Engineer: The target is a rhodanese domain-containing protein from a viral metagenome: MPSPISPQTPLSPETLRDYLRSTKDDWNYITPIDFYNKYYLKRNNVRNAYYLIDLRSNAEYKKGHVKGSKNIYWLHILDEENLKKLPKNKTIFLICYVGHTSSQVLTLLKLLGYNVISIKYGYGLSPVKHVPVAGWLDYGLPLVASSSSK

The starting nanobody, numbered sequentially, is: QVQLVESGGGLVQAGGSLRLSCAASGNFDEFDVIGWYRQTPGSQRELVATIKVEYLDSAGNTNYVDSVKGRFTISGDNAKNTVYLQMSSLKPEDTAVYYCNLAKVDYEVISQEHYWGQGTQVTVSS

Co-folded model of the target and the binder:
């Protein structure tokens, strides 16, 4: 694990430089295919326990999401009520639209000492056609929908 | 409704090669993703390789599970409505039924339709 910055350390370029350099060999990303095969297919095995956060809006989450994911809108990830849900002893995977929001949250949570990995390109929901993204949907990986029947 | 027929499976010794083919009953233009999956008894289908239809002619933007990178190549021929999986340096752990998959992906409502072949057996002996 890269060394997290202590909460007692002031945020300065020097302290953040050490964090940045600690990530040179581990960018904290995983492709959708690797997550699917290595973690998702094995999600019912307690030895492979993980916590998957879908950072999209609740409306998008309800339309379709990765089975077993929990919805926490990215702007609220650091609210006290949400932080207390985040495990320190499990790998946290992040998924969002195309990886932009999850990359921002990844950095924040790593600095706070969490073991966090972002799913590369998220769902693949790029608004620009022909952008070469390979997200969850671009691999044809499965989704479930939330029932709204109360 | 599109139908998919896989072929090219069989028995091969470790270190050998096979080329799997998946023939579709129609063109790929209405689909978004082509994939090869494999399954052993008692396990779920594992994704092996994918290619997006829009990159099929350029052979670009392919994705592979780590265990087959450098050994397997997904490709296609739009004119023949056919996708291939070239497998080389085969190992006993590659033994499985291999399935071709076509997916339509609706990015607006985040939904999918999947179409599967019946599979072709690959057996790699040591």
């Amino acid at each position: 694990m890269p060394s997290p910055i202590s909460p007692q350390t002031p945020l300065s370029p020097e302290t953040l430089r050490d964090y940045l350099r600690s990530t040179k060999d581990d960018w904290n990303y995983i492709t959708p295919i690797d997550f699917y095969n290595k973690y998702y297919l094995k999600r019912n095995n307690v030895r492979n326990a993980y916590y998957l956060i879908d950072l999209r809006s609740n409306a998008e989450y309800k339309k379709g999401h990765v089975k077993g994911s929990k919805n926490i809108y990215w702007l609220h990830i650091l609210d006290e009520e949400n932080l207390k849900k985040l495990p320190k002893n499990k790998t946290i995977f992040l998924i969002c639209y195309v990886g932009h929001t999850s990359s921002q949250v990844l950095t924040l949570l790593k600095l706070l000492g969490y073991n966090v990995i972002s799913i590369k390109y998220g769902y693949g929901l790029s608004p620009v056609k022909h952008v070469p993204v390979a997200g969850w949907l671009d691999y044809g990986l499965p989704l479930v929908a939330s029932s709204s029947s109360k | 409704q599109v139908q998919l027929v896989e072929s090219g499976g069989g028995l091969v010794q470790a270190g050998g090669s096979l080329r799997l083919s998946c023939a579709a009953s129609g063109n790929f233009d209405e689909f978004d993703v082509i994939g090869w999956y494999r399954q052993t008894p008692g396990s779920q289908r594992e994704l092996v390789a994918t290619i997006k239809v829009e990159y099929l002619d350029s052979a670009g933007n392919t994705n592979y599970v780590d265990s087959v990178k450098g050994r397997f190549t997904i490709s296609g021929d739009n004119a023949k409505n056919t996708v291939y999986l070239q497998m080389s340096s085969l190992k006993p752990e590659d033994t499985a039924v291999y399935y071709c998959n076509l997916a339509k992906v609706d990015y607006e409502v985040i939904s999918q339709e999947h179409y599967w072949g019946q599979g072709t057996q690959v057996t790699v002996s040591s």

Analyst: All structures and binding outcomes here are computational predictions, not measurements.

Engineer: The first step is K52R+V109E. The binder's K52, in CDR2, packs against target D138 and forms a salt bridge with it, while V109, in CDR3, grazes target K63. What happens?

Analyst: The pair ranks higher and becomes the incumbent. R52 keeps the salt bridge, E109 still only grazes K63, and the binder's E108 gains a backbone hydrogen bond to that lysine. Arginine may suit the acidic partner, but neither substitution can be credited alone.

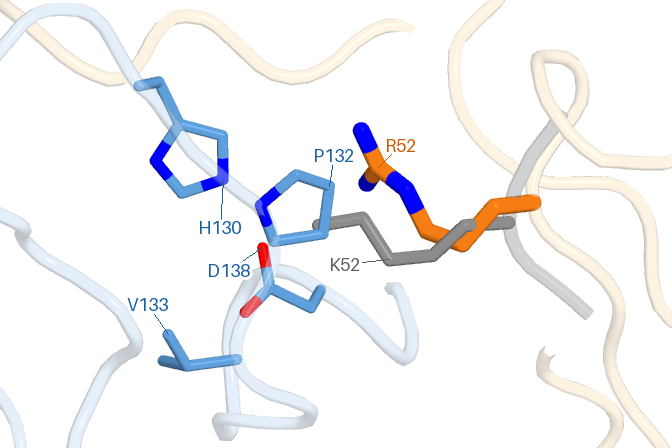
K52R near target H130, P132 and D138, with the old side chain gray, the new one orange and target residues blue. These views use one predicted model apiece and draw its polar contacts as dashes; the discussion ignores those that don't recur across predictions.

Engineer: What about I110M in CDR3? The isoleucine rests against target E60, K63, G64 and L125.

Analyst: It is predicted to be tolerated, without gain, so I110 stays. Methionine gives up E60 and reaches target Y123, L137 and L143, apparently an even trade.

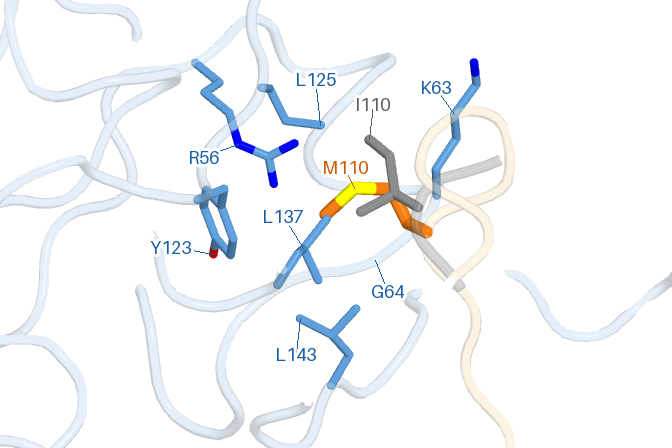
I110M among target K63, G64, Y123, L125, L137 and L143.

Engineer: And Y107D? This CDR3 tyrosine lies against target L125 and L137 and hydrogen-bonds to D138.

Analyst: The calculation strongly disfavors it and finds no reliable binding arrangement. Aspartate probably fails to cover the leucines while bringing a negative charge near D138. Y107 stays.

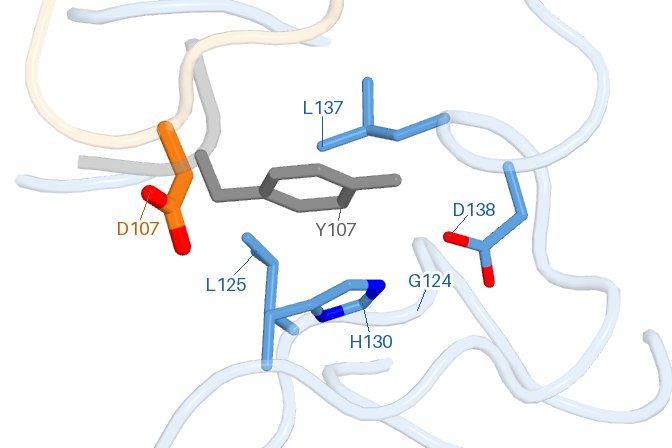
Y107D, laid onto the earlier pose, near target L125, L137 and D138.

Engineer: Take T50K+R52W in CDR2. T50 just brushes target Y139, and R52 pairs with target D138.

Analyst: This ranks far lower and is dropped, again with no trustworthy pose. Tryptophan cannot form the salt bridge, and lysine may crowd Y139, but their effects cannot be separated.

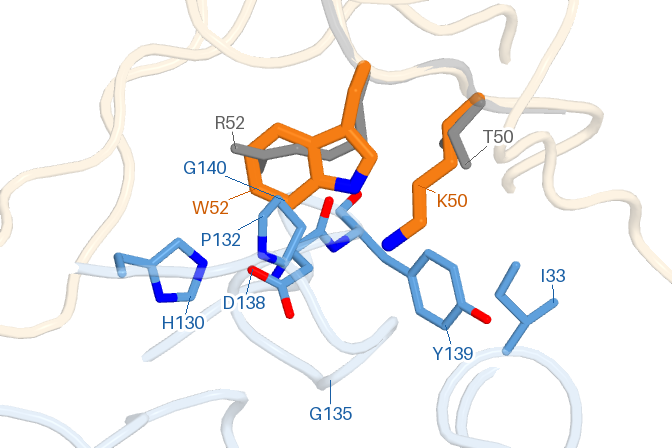
T50K+R52W, laid onto the earlier pose, near target I33, D138 and Y139.

Engineer: How does Q112T fare? This CDR3 glutamine contacts target G140 and L143 and hydrogen-bonds to the backbone of L141.

Analyst: It is favored by the calculation and joins the incumbent. Threonine keeps the hydrogen bond and the G140 contact, and the binder's V33 now meets G140 too, although R52's salt bridge drops out of this model. A shorter side chain may fit more closely against this target loop.

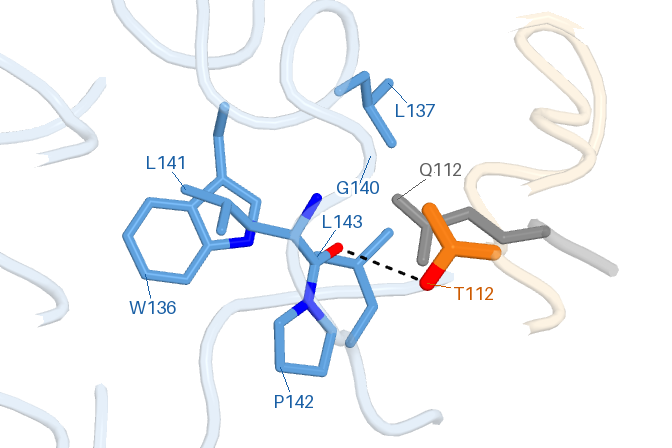
Q112T beside target G140, L141 and L143.

Engineer: Next is E108D, at the CDR3 residue with the backbone hydrogen bond to target K63.

Analyst: The ranking is essentially unchanged, and E108 remains. Aspartate keeps the bond, as might be expected when the main chain makes it.

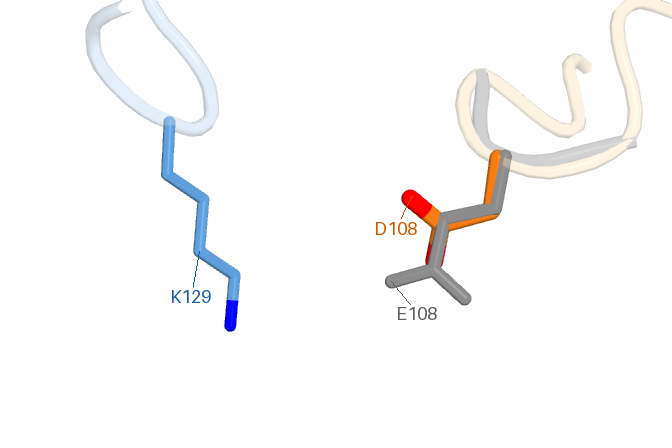
E108D shown with target K129.

Engineer: Consider E30K+H114W. E30, in CDR1, has no consistent partner, while H114, in CDR3, hydrogen-bonds to the backbone of target G140.

Analyst: The pair is predicted to be advantageous, and both are carried forward. W114 keeps the bond and lays its larger ring against target L141 and P142. The binder's A103 also meets G140, and T112 packs against L141. K30 still has no partner, so tryptophan is the likelier contributor, though a charge effect cannot be excluded.

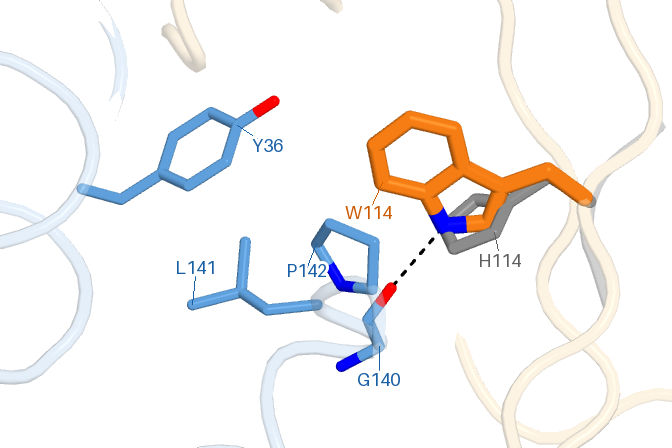
H114W beside target Y36, G140, L141 and P142.

Engineer: What of Y107M+S111F in CDR3? Y107 contacts target L137 and hydrogen-bonds to D138, and S111 skims target L137 and L143.

Analyst: It ranks lower, so the incumbent stands. Methionine retains L137 but loses the hydrogen bond, and phenylalanine merely skims L143. The binder's R52 also loses a bond to D138's backbone that it makes in the incumbent. Poorer engagement of D138 is a plausible cause.

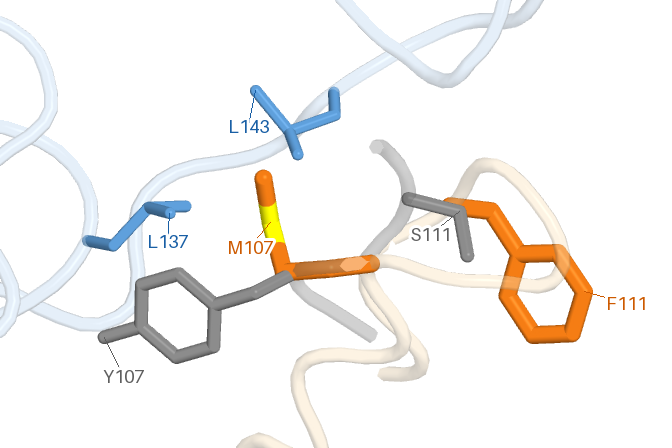
Y107M+S111F near target L137 and L143, with the old binder laid onto the new pose.

Engineer: Now T50A+I110L. T50 is at the edge of target Y139, and I110 lies on target E60, K63, G64 and L125.

Analyst: The calculation has no real preference, and neither is kept. Alanine remains marginal, and leucine meets the same residues as isoleucine. Position 110 seems to accept various hydrophobic shapes.

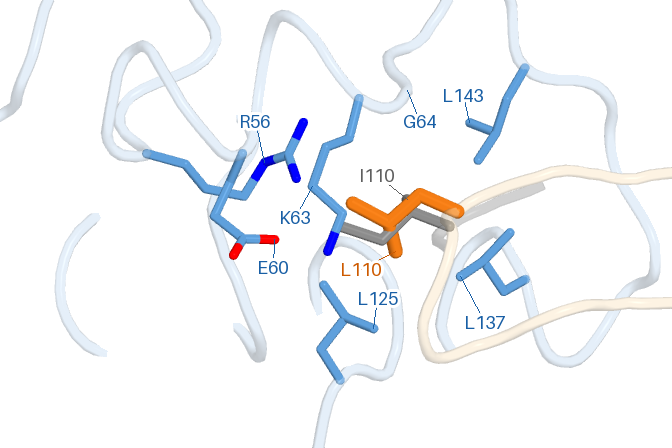
I110L among target E60, K63, G64 and L125.

Engineer: What does S111T+T112Q do? S111 lightly contacts target L137 and L143. T112 sits against target G140 and L141, hydrogen-bonding to the latter's backbone.

Analyst: It is predicted to be very damaging and is rejected. T111 only brushes L143, while Q112 contacts L143 but loses the bond and the packing on G140 and L141. The binder's A103 leaves G140 as well. This fits the earlier preference for threonine at 112, though S111T may contribute.

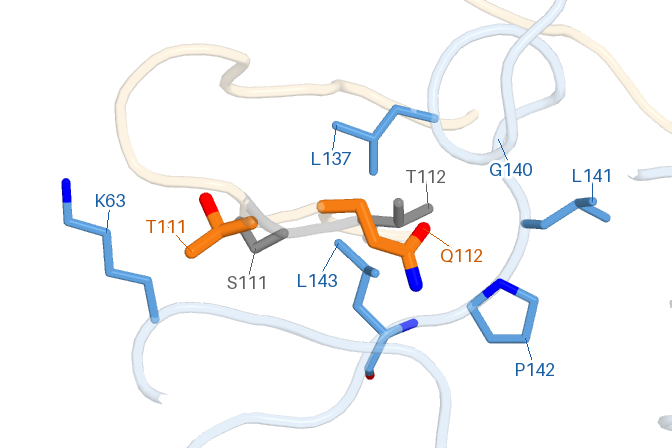
S111T+T112Q near target L137, G140, L141 and L143.

Engineer: And V105I+W114H, both in CDR3? V105 touches target L137, while W114 covers target L141 and P142 and bonds to G140's backbone.

Analyst: That design ranks much lower, leaving the incumbent in place. I105 keeps L137. Histidine keeps the hydrogen bond but uncovers L141 and P142, and the binder's V33 and A103 lose G140. The smaller ring is the likely problem.

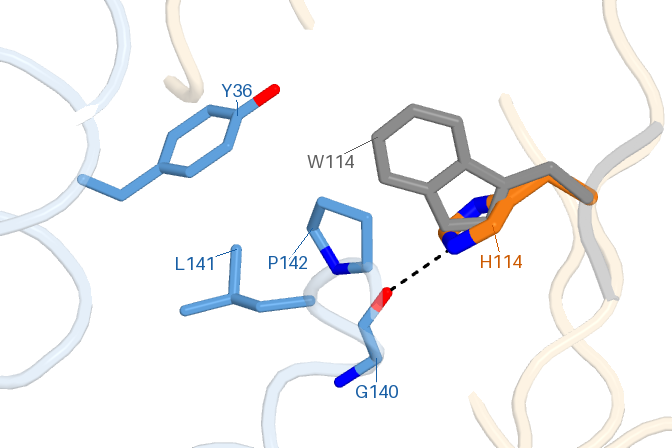
W114H beside target Y36, G140, L141 and P142.

Engineer: Suppose it is V105I+I110L, with V105 on target L137 and I110 on the patch around target K63 and L125.

Analyst: This is predicted to be tolerated but no better, so it is not adopted. Both positions keep their partners. Since V105I is accommodated here, the previous step's drop probably came from W114H.

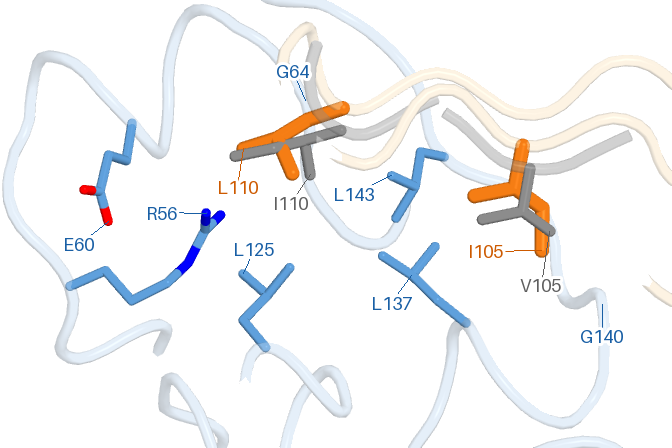
V105I+I110L near target E60, G64, L125 and L137.

Engineer: How about R52K+V105Q? R52 makes a salt bridge with target D138 and a hydrogen bond to its backbone, and V105 rests on target L137.

Analyst: The calculation disfavors the pair, and it is set aside. Lysine keeps only the salt bridge. Glutamine adds a bond to L137's backbone and a contact with target G140, but the binder's E108 loses its bond to target K63. The gains apparently fail to offset the losses, and either substitution could be responsible.

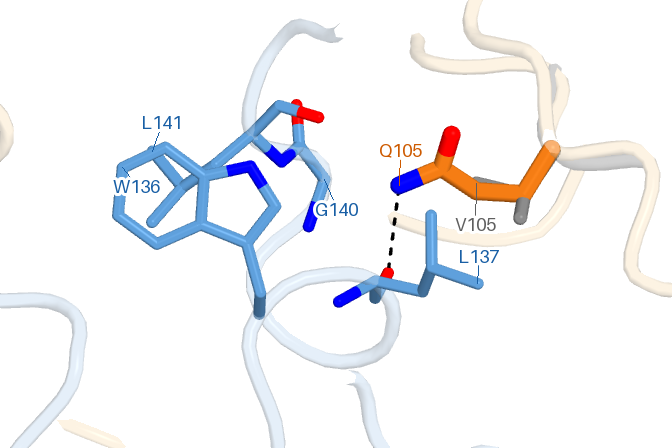
V105Q beside target W136, L137 and G140.

Engineer: Then R52S+Y107I. Both original residues bond to target D138, and Y107 also touches target L137.

Analyst: It ranks lower, and the incumbent holds. Serine has no stable contact, and isoleucine packs against target L125 instead. Neither engages D138, which probably explains the decline.

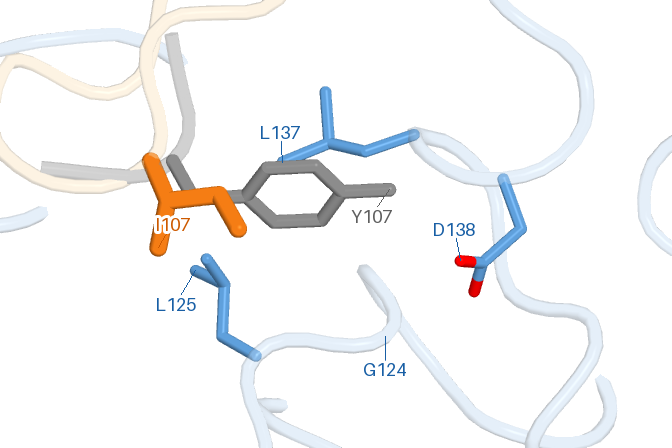
Y107I near target L125, L137 and D138.

Engineer: What happens with T112W+W114V? T112 bonds to the backbone of target L141, and W114 bonds to that of G140 while covering L141 and P142.

Analyst: The pair is strongly disfavored and is discarded. W112 bonds to both backbones and spreads over target L141, P142 and L143, but V114 loses steady contact. Tryptophan at 112 apparently cannot stand in for tryptophan at 114, however extensive its contacts look.

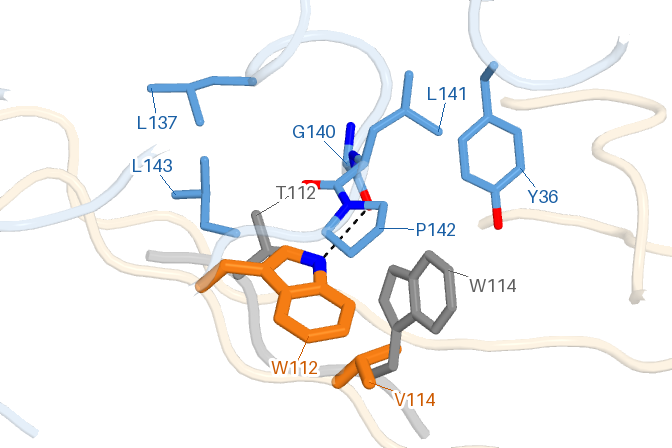
T112W+W114V beside target G140, L141, P142 and L143.

Engineer: And Y107D+T112I? Y107 contacts target L137 and D138, and T112 packs on target G140 and L141 with its hydrogen bond.

Analyst: It ranks far below the incumbent and is not kept. Aspartate only grazes target L125. Isoleucine adds packing on L137 and L143 but loses the hydrogen bond. Y107D was heavily disfavored alone, so the cost of T112I is uncertain.

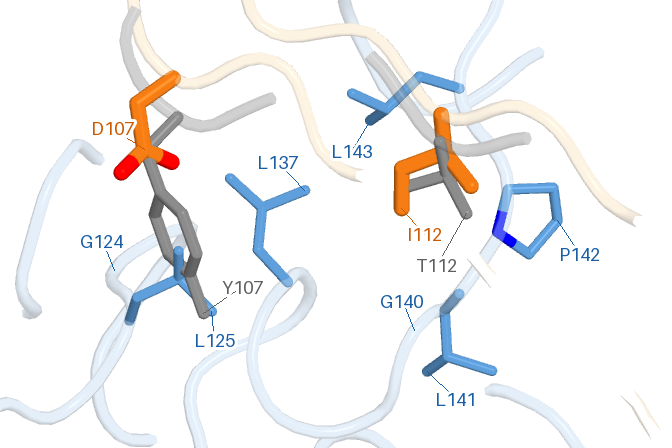
Y107D+T112I near target L125, L137, G140, L141 and L143.

Engineer: Which design comes out best overall?

Analyst: The one carrying E30K+K52R+V109E+Q112T+H114W. It ranks far higher than the start, and its interface is predicted with confidence: QVQLVESGGGLVQAGGSLRLSCAASGNFDKFDVIGWYRQTPGSQRELVATIRVEYLDSAGNTNYVDSVKGRFTISGDNAKNTVYLQMSSLKPEDTAVYYCNLAKVDYEEISTEWYWGQGTQVTVSS

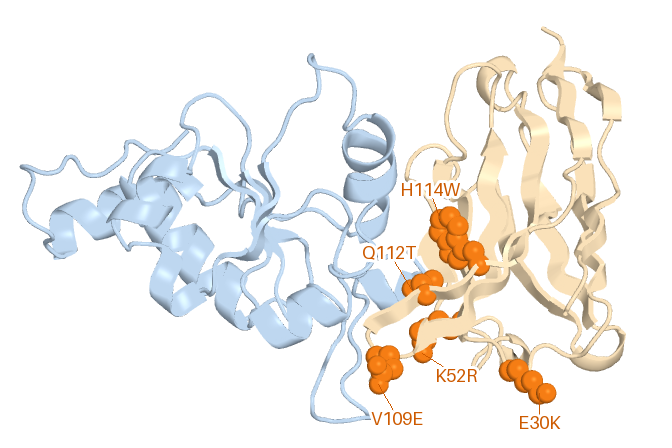
The final complex, with the target pale blue, the binder pale orange and side chains that differ from the start as orange spheres.

Engineer: So what does this target want from a binder?

Analyst: The predictions favor close engagement of target L137 through P142. On the binder, that means arginine at 52 and tyrosine at 107 to bond with D138, a compact threonine at 112 against L141's backbone, and tryptophan at 114 to cover L141 and P142. Position 110 accepts isoleucine, leucine or methionine, 105 accepts valine or isoleucine, and 108 takes either acidic residue. The binder's framework residues Q44, L47 and N63 add modelled contacts with target L41, I33 and Y139, respectively, though they were not varied.

The calculations argue most directly against aspartate at 107. From combined substitutions, they also suggest avoiding a smaller side chain at 114, a return to glutamine at 112, or changes that give up the bonds to target D138.